Q: The target is bacterial holo-[acyl-carrier-protein] synthase: MICGVGIDLVDVERMERLLERWGERAVARLFTPSEIRHCRGKVNRAECFAARFAAKEALAKALGHGWCEHFRWLDVEVVTDRAGKPSFVISGITRELVLQKRVFLSMTHIKSHSAAIVVTEEC

The starting nanobody, numbered sequentially, is: EVQLVESGGGLVQTGDSLRLSCAASGSDFDFSTEAWFRQAPGKQRELVARVSYDGDIYYADFAKVRFTISRDTAKQTVYLQMSSLRPEDTAVYYCAVRALGRTYWGQGTQVTVSS

Predicted complex (target, then binder):
Amino acid sequence: MICGVGIDLVDVERMERLLERWGERAVARLFTPSEIRHCRGKVNRAECFAARFAAKEALAKALGHGWCEHFRWLDVEVVTDRAGKPSFVISGITRELVLQKRVFLSMTHIKSHSAAIVVTEEC
Amino acid sequence: EVQLVESGGGLVQTGDSLRLSCAASGSDFDFSTEAWFRQAPGKQRELVARVSYDGDIYYADFAKVRFTISRDTAKQTVYLQMSSLRPEDTAVYYCAVRALGRTYWGQGTQVTVSS
């Protein structure tokens, strides 16, 4: 049974300005080392980071009250398989929010925006 | 770092209105999410309302009709306008801000609604 849906849309230019303003230290508070390495290898790295931000925000929205102290951004990692299909690897205390759930992720982007949708299903 | 100070709580009667304020210092509201939570005696803390960094707003079911969240980014302040208050709204109300991957909490402000 579907128990949550979250959607988020991120302005890529806004993300680009944030990355420039924050620098490496601040980016590391939002993205795992693996996500940072992945996105730095992209031609449009702001688009890549925007998609990951959208994905994590969409997950928080799908969980409802889960964005509080038990939802930690670095516990949530967006991964992609060889076909480009995204999914989450969720660890730490944040994993407790998704026990007994299946979590589905889809992401897309255009030049101006990256978007993500998350659906949660009770097992 | 971010510090949050709530104000506007107090003792009111059923049917009254209150406006809670949460002043933030040490950060701007860029890519931040602001929320109000409440905790009644003996109960778990629950989300009342949230305004996301992009302006998207969510209300808990009990709050949808009677409460309004808003923010003033120039003043770095988030508000909760509560109307038609009921005794079951009695709780400590907490402001929360998620900025740069961290969640910050205020000390809470007591709201007590008498019959």
């Amino acid at each position: 049974m579907i128990c949550g849906v979250g959607i988020d849309l991120v302005d890529v230019e806004r993300m680009e300005r944030l990355l420039e303003r924050w620098g490496e230290r601040a980016v590391a508070r939002l993205f795992t080392p693996s996500e940072i390495r992945h996105c730095r290898g992209k031609v449009n790295r702001a688009e890549c980071f925007a998609a990951r931000f959208a994905a994590k925000e969409a997950l928080a929205k799908a969980l409802g009250h889960g964005w509080c102290e038990h939802f930690r951004w670095l516990d949530v990692e967006v991964v992609t398989d060889r076909a480009g299909k995204p999914s989450f690897v969720i660890s730490g205390i944040t994993r407790e929010l998704v026990l007994q759930k299946r979590v589905f992720l889809s992401m897309t982007h255009i030049k101006s925006h990256s978007a993500a949708i998350v659906v949660t299903e009770e097992c | 770092e971010v510090q949050l100070v709530e104000s506007g709580g107090g003792l009111v009667q059923t049917g009254d209105s209150l406006r809670l304020s949460c002043a933030a210092s040490g950060s701007d509201f860029d890519f931040s999410t602001e929320a109000w939570f409440r905790q009644a005696p003996g109960k778990q803390r629950e989300l009342v309302a949230r305004v996301s960094y992009d302006g998207d707003i969510y209300y808990a079911d009990f709050a949808k009709v009677r409460f309004t969240i808003s923010r003033d980014t120039a003043k770095q302040t988030v508000y909760l306008q509560m109307s038609s208050l009921r005794p079951e709204d009695t709780a400590v109300y907490y402001c929360a801000v998620r900025a740069l991957g961290r969640t910050y909490w205020g000390q809470g402000t007591q709201v007590t609604v008498s019959s």

A: All structures and effects here come from computational prediction and may not reflect real binding.

Q: In the binder, Asp28 forms a salt bridge with target Arg21, while Leu100 rests against target Trp22 and Arg29. Should D28Q with L100D worry me or please me?

A: Worry you: predicted binding is far worse. Gln28 only hydrogen-bonds and packs with target Arg21. Asp100 pairs with target Arg29 but leaves Trp22, and binder Asp30 loses target Arg14. The new charge pair probably cannot repay these losses. The starting design remains the current lead.

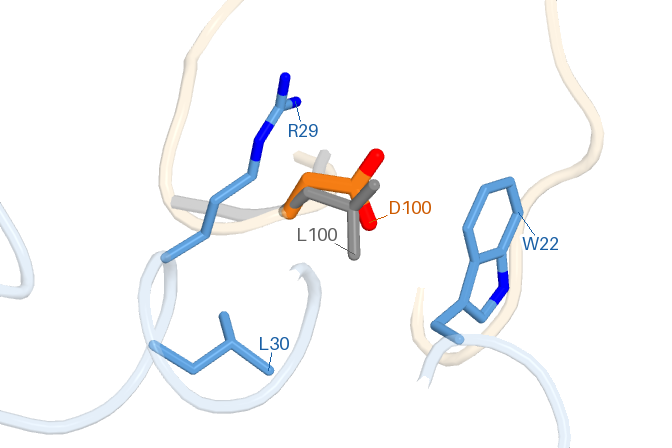
L100D beside target Trp22, Arg29 and Leu30, with the old side chain gray, the new one orange and target residues blue. Each close-up shows one of several predicted models, with close polar atoms joined by dashes; the text follows the consensus of the predictions, so the two can differ.

Q: Evaluate L100K with T103S. Leu100 also hydrogen-bonds to target Arg29 through its backbone, and Thr103 grazes target Trp67.

A: Predicted affinity decreases. Lys100 keeps target Trp22 but loses Arg29, plausibly through charge repulsion, while Ser103 remains peripheral. Neither is kept.

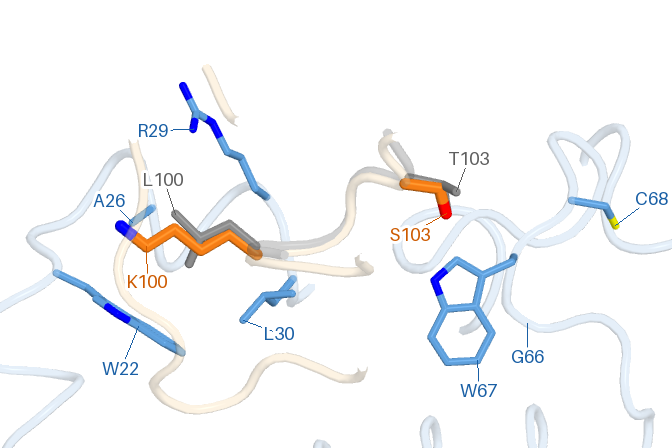
L100K and T103S near target Trp22, Arg29, Gly66 and Trp67.

Q: Asp30 pairs with target Arg14 and Arg21, and Ala35 lies against target Trp67. Does D30E with A35L match, exceed or fall short of the current lead?

A: It is predicted to fall short. Glu30 keeps both salt bridges and reaches target Leu18. Leu35 touches target Trp67 and Cys68, but binder Ala96 loses Trp67, so the larger side chain may crowd that ring.

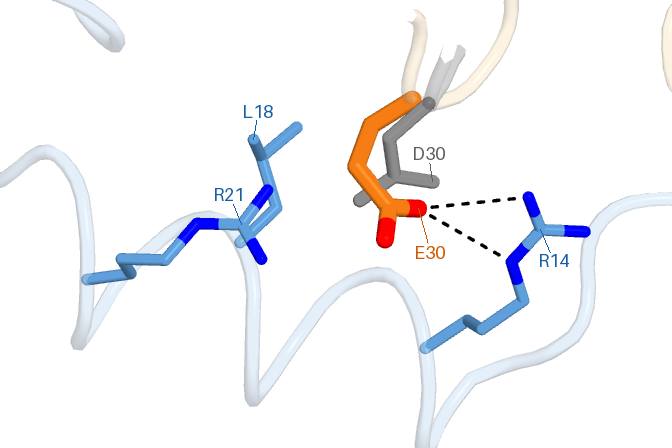
D30E among target Arg14, Leu18 and Arg21.

Q: Phe31 nestles among target Val10, Arg14, Met15, Leu18 and Phe53, and Asp54 sits near the like-charged target Asp8. Is F31L with D54Y better, worse or a tie?

A: Worse, as modelled. Leu31 holds that pocket except for Val10, and Tyr54 leans on target Leu9. Removing a repulsion ought to help, so the contacts offer no clear explanation.

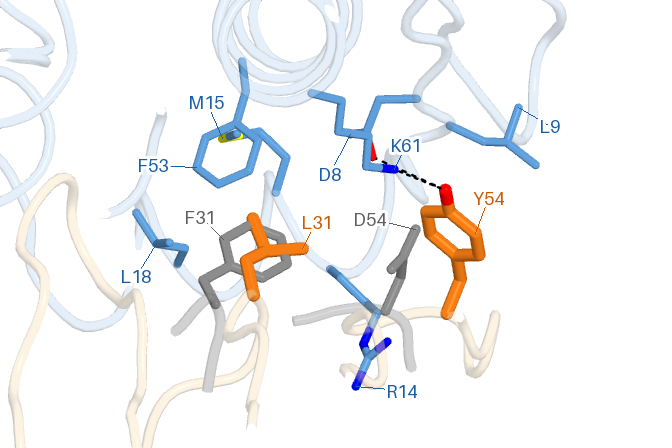
F31L and D54Y with target Asp8, Leu9, Met15, Leu18 and Phe53.

Q: What's the verdict on F31L with R98K? Arg98 forms a salt bridge with target Glu57 and lies against Trp67 and Trp73.

A: Favourable: predicted binding improves, and this becomes the current lead. Leu31 sits as in the previous mutant. Lys98 gives up target Glu57 and Trp73, keeps Trp67 and hydrogen-bonds to the Gly66 backbone. Binder Tyr53 gains target Val10, and binder Leu100 gains Leu18. Smaller side chains may let their neighbours settle, though neither mutation alone can be credited.

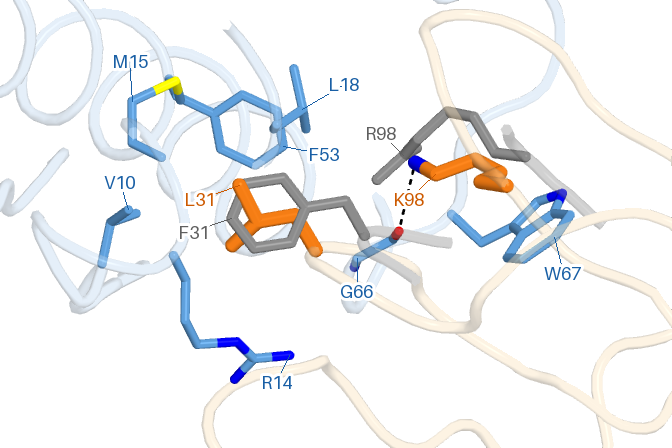
F31L and R98K with target Met15, Leu18, Phe53, Gly66 and Trp67.

Q: Asp28 pairs with target Arg21, and Arg50 bonds to the target His65 backbone near the like-charged Lys61. Evaluate D28G with R50Q.

A: Expected affinity decreases. Gly28 has no lasting contact, Gln50 hydrogen-bonds to target Trp67 instead, and binder Tyr58 leaves target His65. Losing the salt bridge and the hold on His65 probably outweighs the relief from repulsion.

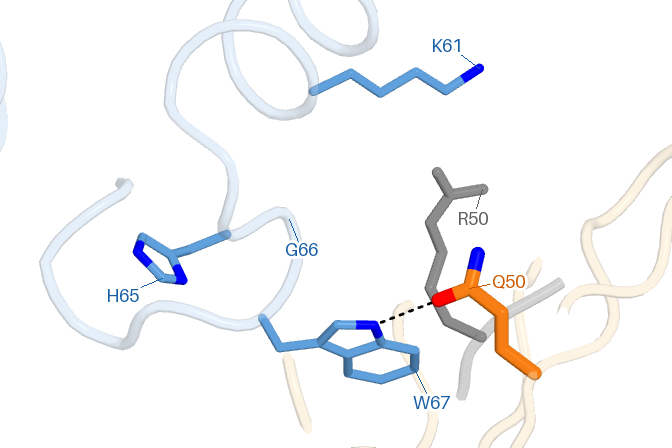
R50Q near target Lys61, His65 and Trp67.

Q: Leu31 fills the pocket by target Met15. Tyr53 hydrogen-bonds to target Asp8 and touches Val10, Phe53 and Glu57. Is L31S with Y53F cause for concern?

A: Yes, binding is predicted to worsen greatly. Ser31 leaves the pocket for target Trp22. The binder's new Phe53 loses target Asp8 and shifts toward Leu18, and the contacts with target His65 disappear. Removing both a hydrophobic anchor and a hydrogen-bonding hydroxyl seems to displace the binder.

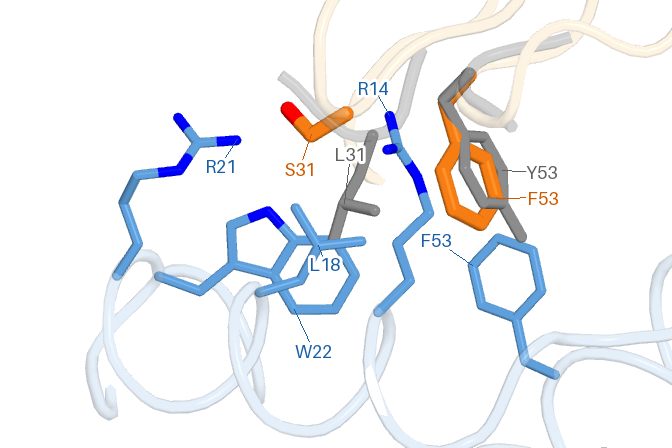
Y53F and L31S with target Arg14, Leu18, Trp22 and Phe53, the old binder laid onto the new pose.

Q: Gly101 only brushes target Arg29, Leu30 and Trp73. With Leu31 back in its pocket, how does L31Y with G101Y compare with the current lead?

A: It falls far short in the predictions. Tyr31 bonds to the target Asp11 backbone but loses Met15, and Tyr101 rests on target Arg29. Binder Tyr53 loses target Val10, and binder Leu100 loses Leu18, suggesting that the added bulk unseats its neighbours.

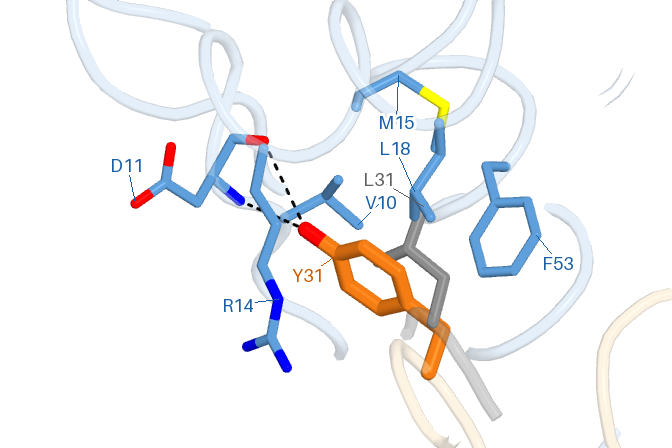
L31Y among target Val10, Asp11, Met15, Leu18 and Phe53.

Q: Lys98 touches target Gly66 and Trp67, and Gly101 lies near target Arg29. What's the verdict on K98L with G101L?

A: Predicted binding is far worse, and no reliable bound arrangement emerges, so there are no contacts to interpret. Both replacements of Gly101 appear in poor mutants, hinting that this loop needs glycine's small size or flexibility.

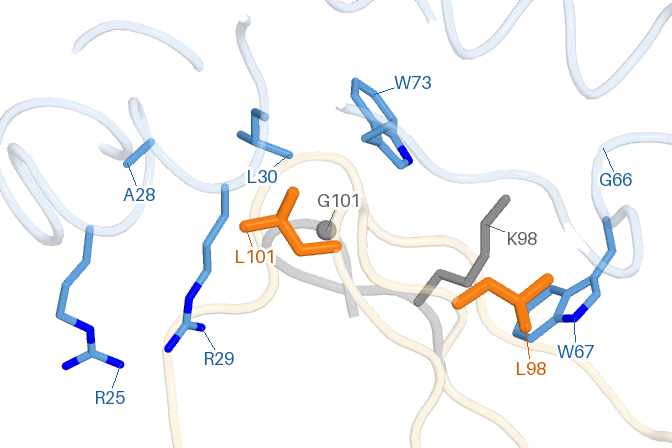
G101L and K98L near target Arg29, Gly66, Trp67 and Trp73, the mutant laid onto the earlier design's pose.

Q: Tyr53 hydrogen-bonds to target Asp8, and Arg102 lies against the like-charged target Arg29. Is Y53H with R102L better, worse or a tie?

A: Better, as computed, and it becomes the current lead. His53 preserves the tyrosine's contacts, including the Asp8 bond. Leu102 still touches target Arg29 but without repulsion, a plausible source of the gain, although the mutations are not separated. Binder Lys98 loses its bond to target Gly66.

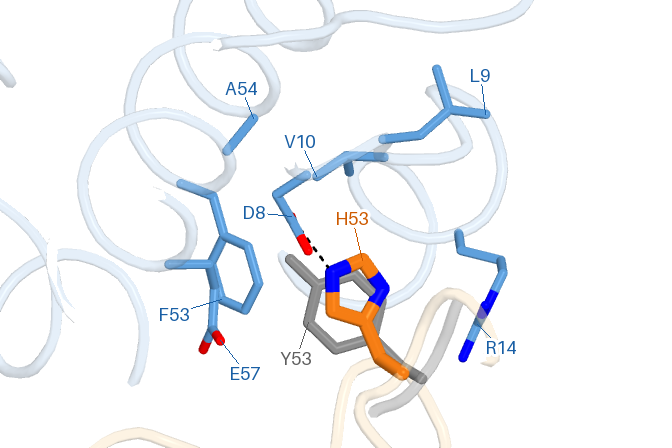
Y53H beside target Asp8, Val10, Arg14, Phe53 and Glu57.

Q: The binder's Phe29 skims target Arg14, and its Tyr58 rests on target His65. Should I welcome F29W with Y58Q or be wary?

A: Be wary: predicted binding worsens. Trp29 reaches target Trp22, but Gln58 finds no stable partner. Binder Arg50 loses target His65, and binder His53 loses Glu57. The Tyr58 ring may help steady that side of the interface.

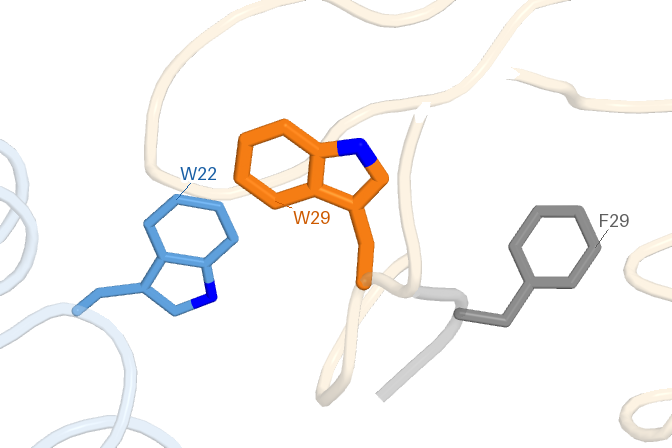
F29W beside target Trp22.

Q: Evaluate L31F with S52D. Leu31 occupies the target's Met15 pocket, and Ser52 hardly reaches target Lys61.

A: Modelled affinity drops sharply. Phe31 regains target Val10 and Asp52 pairs with target Lys61, while binder Asp30 loses a salt bridge to target Arg17. These contacts do not explain so large a drop.

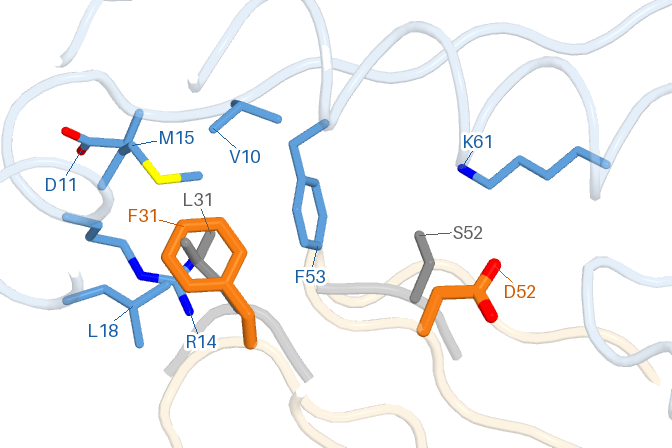
L31F and S52D with target Val10, Met15, Leu18, Phe53 and Lys61.

Q: Asp30 now pairs with target Arg14 and Arg17, and Ser52 is again at the edge of Lys61. Does D30Q with S52D match, exceed or trail the current lead?

A: It is predicted to trail badly. Gln30 touches target Arg17 and Leu18 but cannot form salt bridges. Asp52 again pairs with target Lys61, and binder Lys98 gains target Glu57, yet binder Arg50 and Tyr58 both release target His65. The lost charge at position 30 probably contributes.

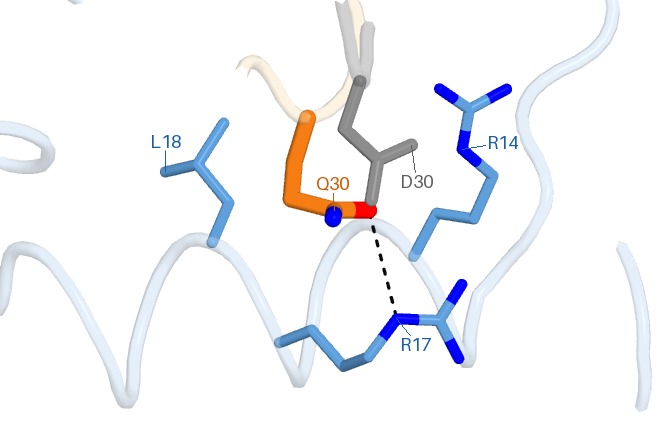
D30Q beside target Arg14, Arg17 and Leu18.

Q: Leu31 touches target Arg14, Met15, Leu18 and Phe53, and Tyr58 touches His65. Is L31I with Y58K better, worse or a tie?

A: Far worse, by prediction. Ile31 retains only Leu18, and Lys58 makes no lasting contact. Isoleucine branches close to the backbone, which may keep it from entering the pocket as leucine does.

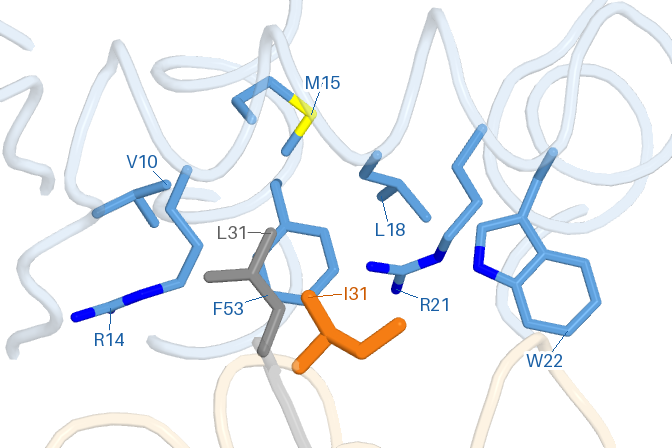
L31I near target Arg14, Met15, Leu18 and Phe53.

Q: Asp30 pairs with target Arg14 and Arg17, while Ala99 has no regular partner. Evaluate D30E with A99F.

A: Predicted affinity increases, making this the current lead. Glu30 keeps both salt bridges and adds target Leu18. Phe99 lies against target Leu18 and Trp22, while binder Leu31 trades Leu18 for Val10. Covering this hydrophobic patch is a likely benefit, though D30E, seen earlier in a weaker mutant, may share the credit.

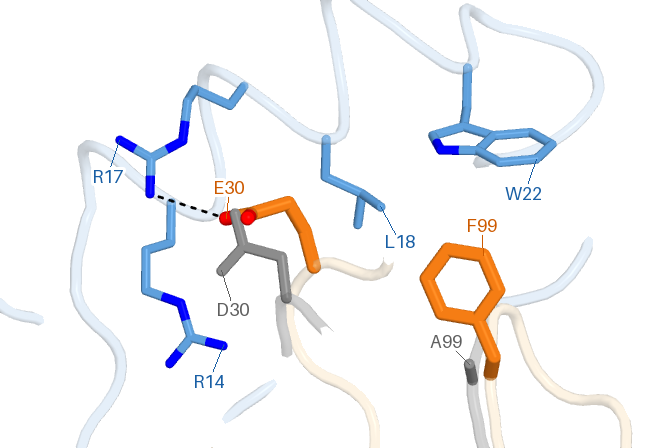
D30E and A99F with target Arg14, Arg17, Leu18 and Trp22.

Q: Glu30 holds those same arginines, and Lys98 rests on target Trp67. What's the verdict on E30G with K98R?

A: Unfavourable, with weaker predicted binding. Arg98 keeps target Trp67 and bonds to the Gly66 backbone. Gly30 gives up its salt bridges, and binder Asp28 loses its own with target Arg21. Detachment from the arginine-rich helix is the likelier cause.

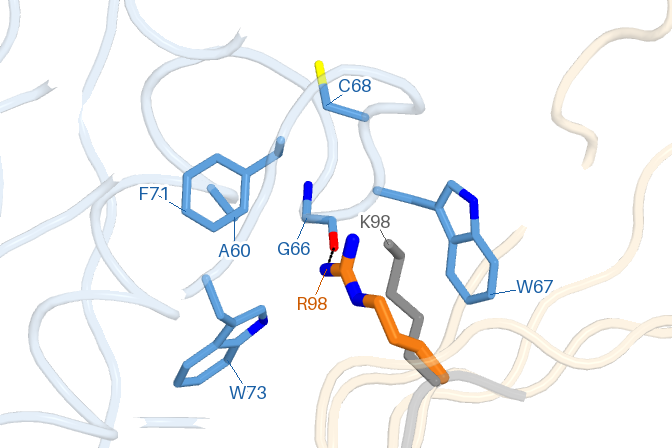
K98R near target Gly66, Trp67 and Trp73.

Q: Ser52 lies just within reach of target Lys61, and Leu100 covers target Leu18, Trp22 and Ala26. How does S52D with L100A compare with the current lead?

A: Its expected binding falls far short. Asp52 forms no salt bridge this time, and Ala100 touches only target Arg29, abandoning the hydrophobic patch. Every mutant with S52D fares very poorly, perhaps because it adds an acid beside binder Asp54 and Asp56, but it never appears alone.

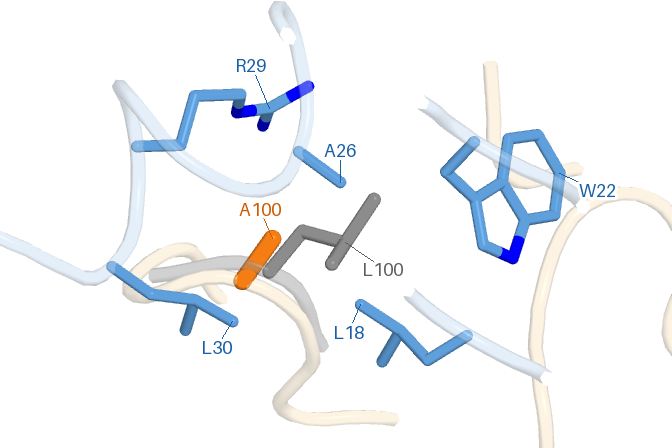
L100A near target Leu18, Trp22, Ala26 and Arg29.

Q: Which design is best overall?

A: The one carrying D30E, F31L, Y53H, R98K, A99F and R102L, which has a confidently modelled interface and is predicted to bind far better than the start: EVQLVESGGGLVQTGDSLRLSCAASGSDFELSTEAWFRQAPGKQRELVARVSHDGDIYYADFAKVRFTISRDTAKQTVYLQMSSLRPEDTAVYYCAVKFLGLTYWGQGTQVTVSS

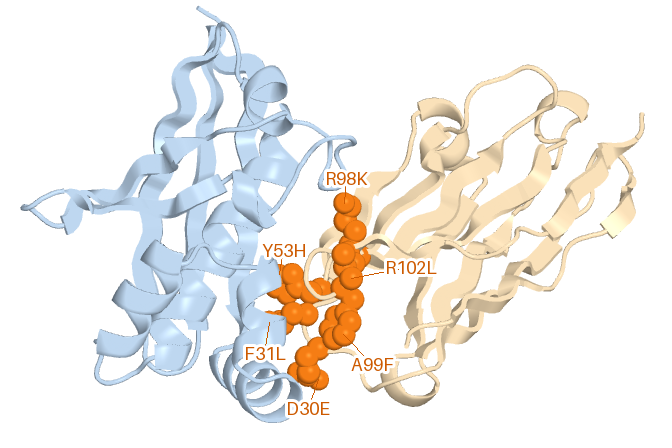
The final complex, with the target pale blue, the binder pale orange and side chains differing from the start as orange spheres.

Q: What does this target want from a binder?

A: The predictions favor acids at binder positions 28 and 30, facing target Arg14, Arg17 and Arg21. They favor leucine at 31, in the pocket by target Met15 and Phe53, and hydrophobic side chains at 99 and 100, over target Leu18 and Trp22. Position 53 suits a ring that can hydrogen-bond to target Asp8, and 102 an uncharged residue. Binder Arg50 and Tyr58 hold target His65, while Ala35, Phe37, Ala96 and Lys98 surround target Trp67.

Since mutations come in pairs, individual blame is uncertain. Still, the predictions argue against aspartate at 52, bulk at 35 or 101, charge at 100, loss of the acids at 28 and 30, and serine, tyrosine or isoleucine at 31.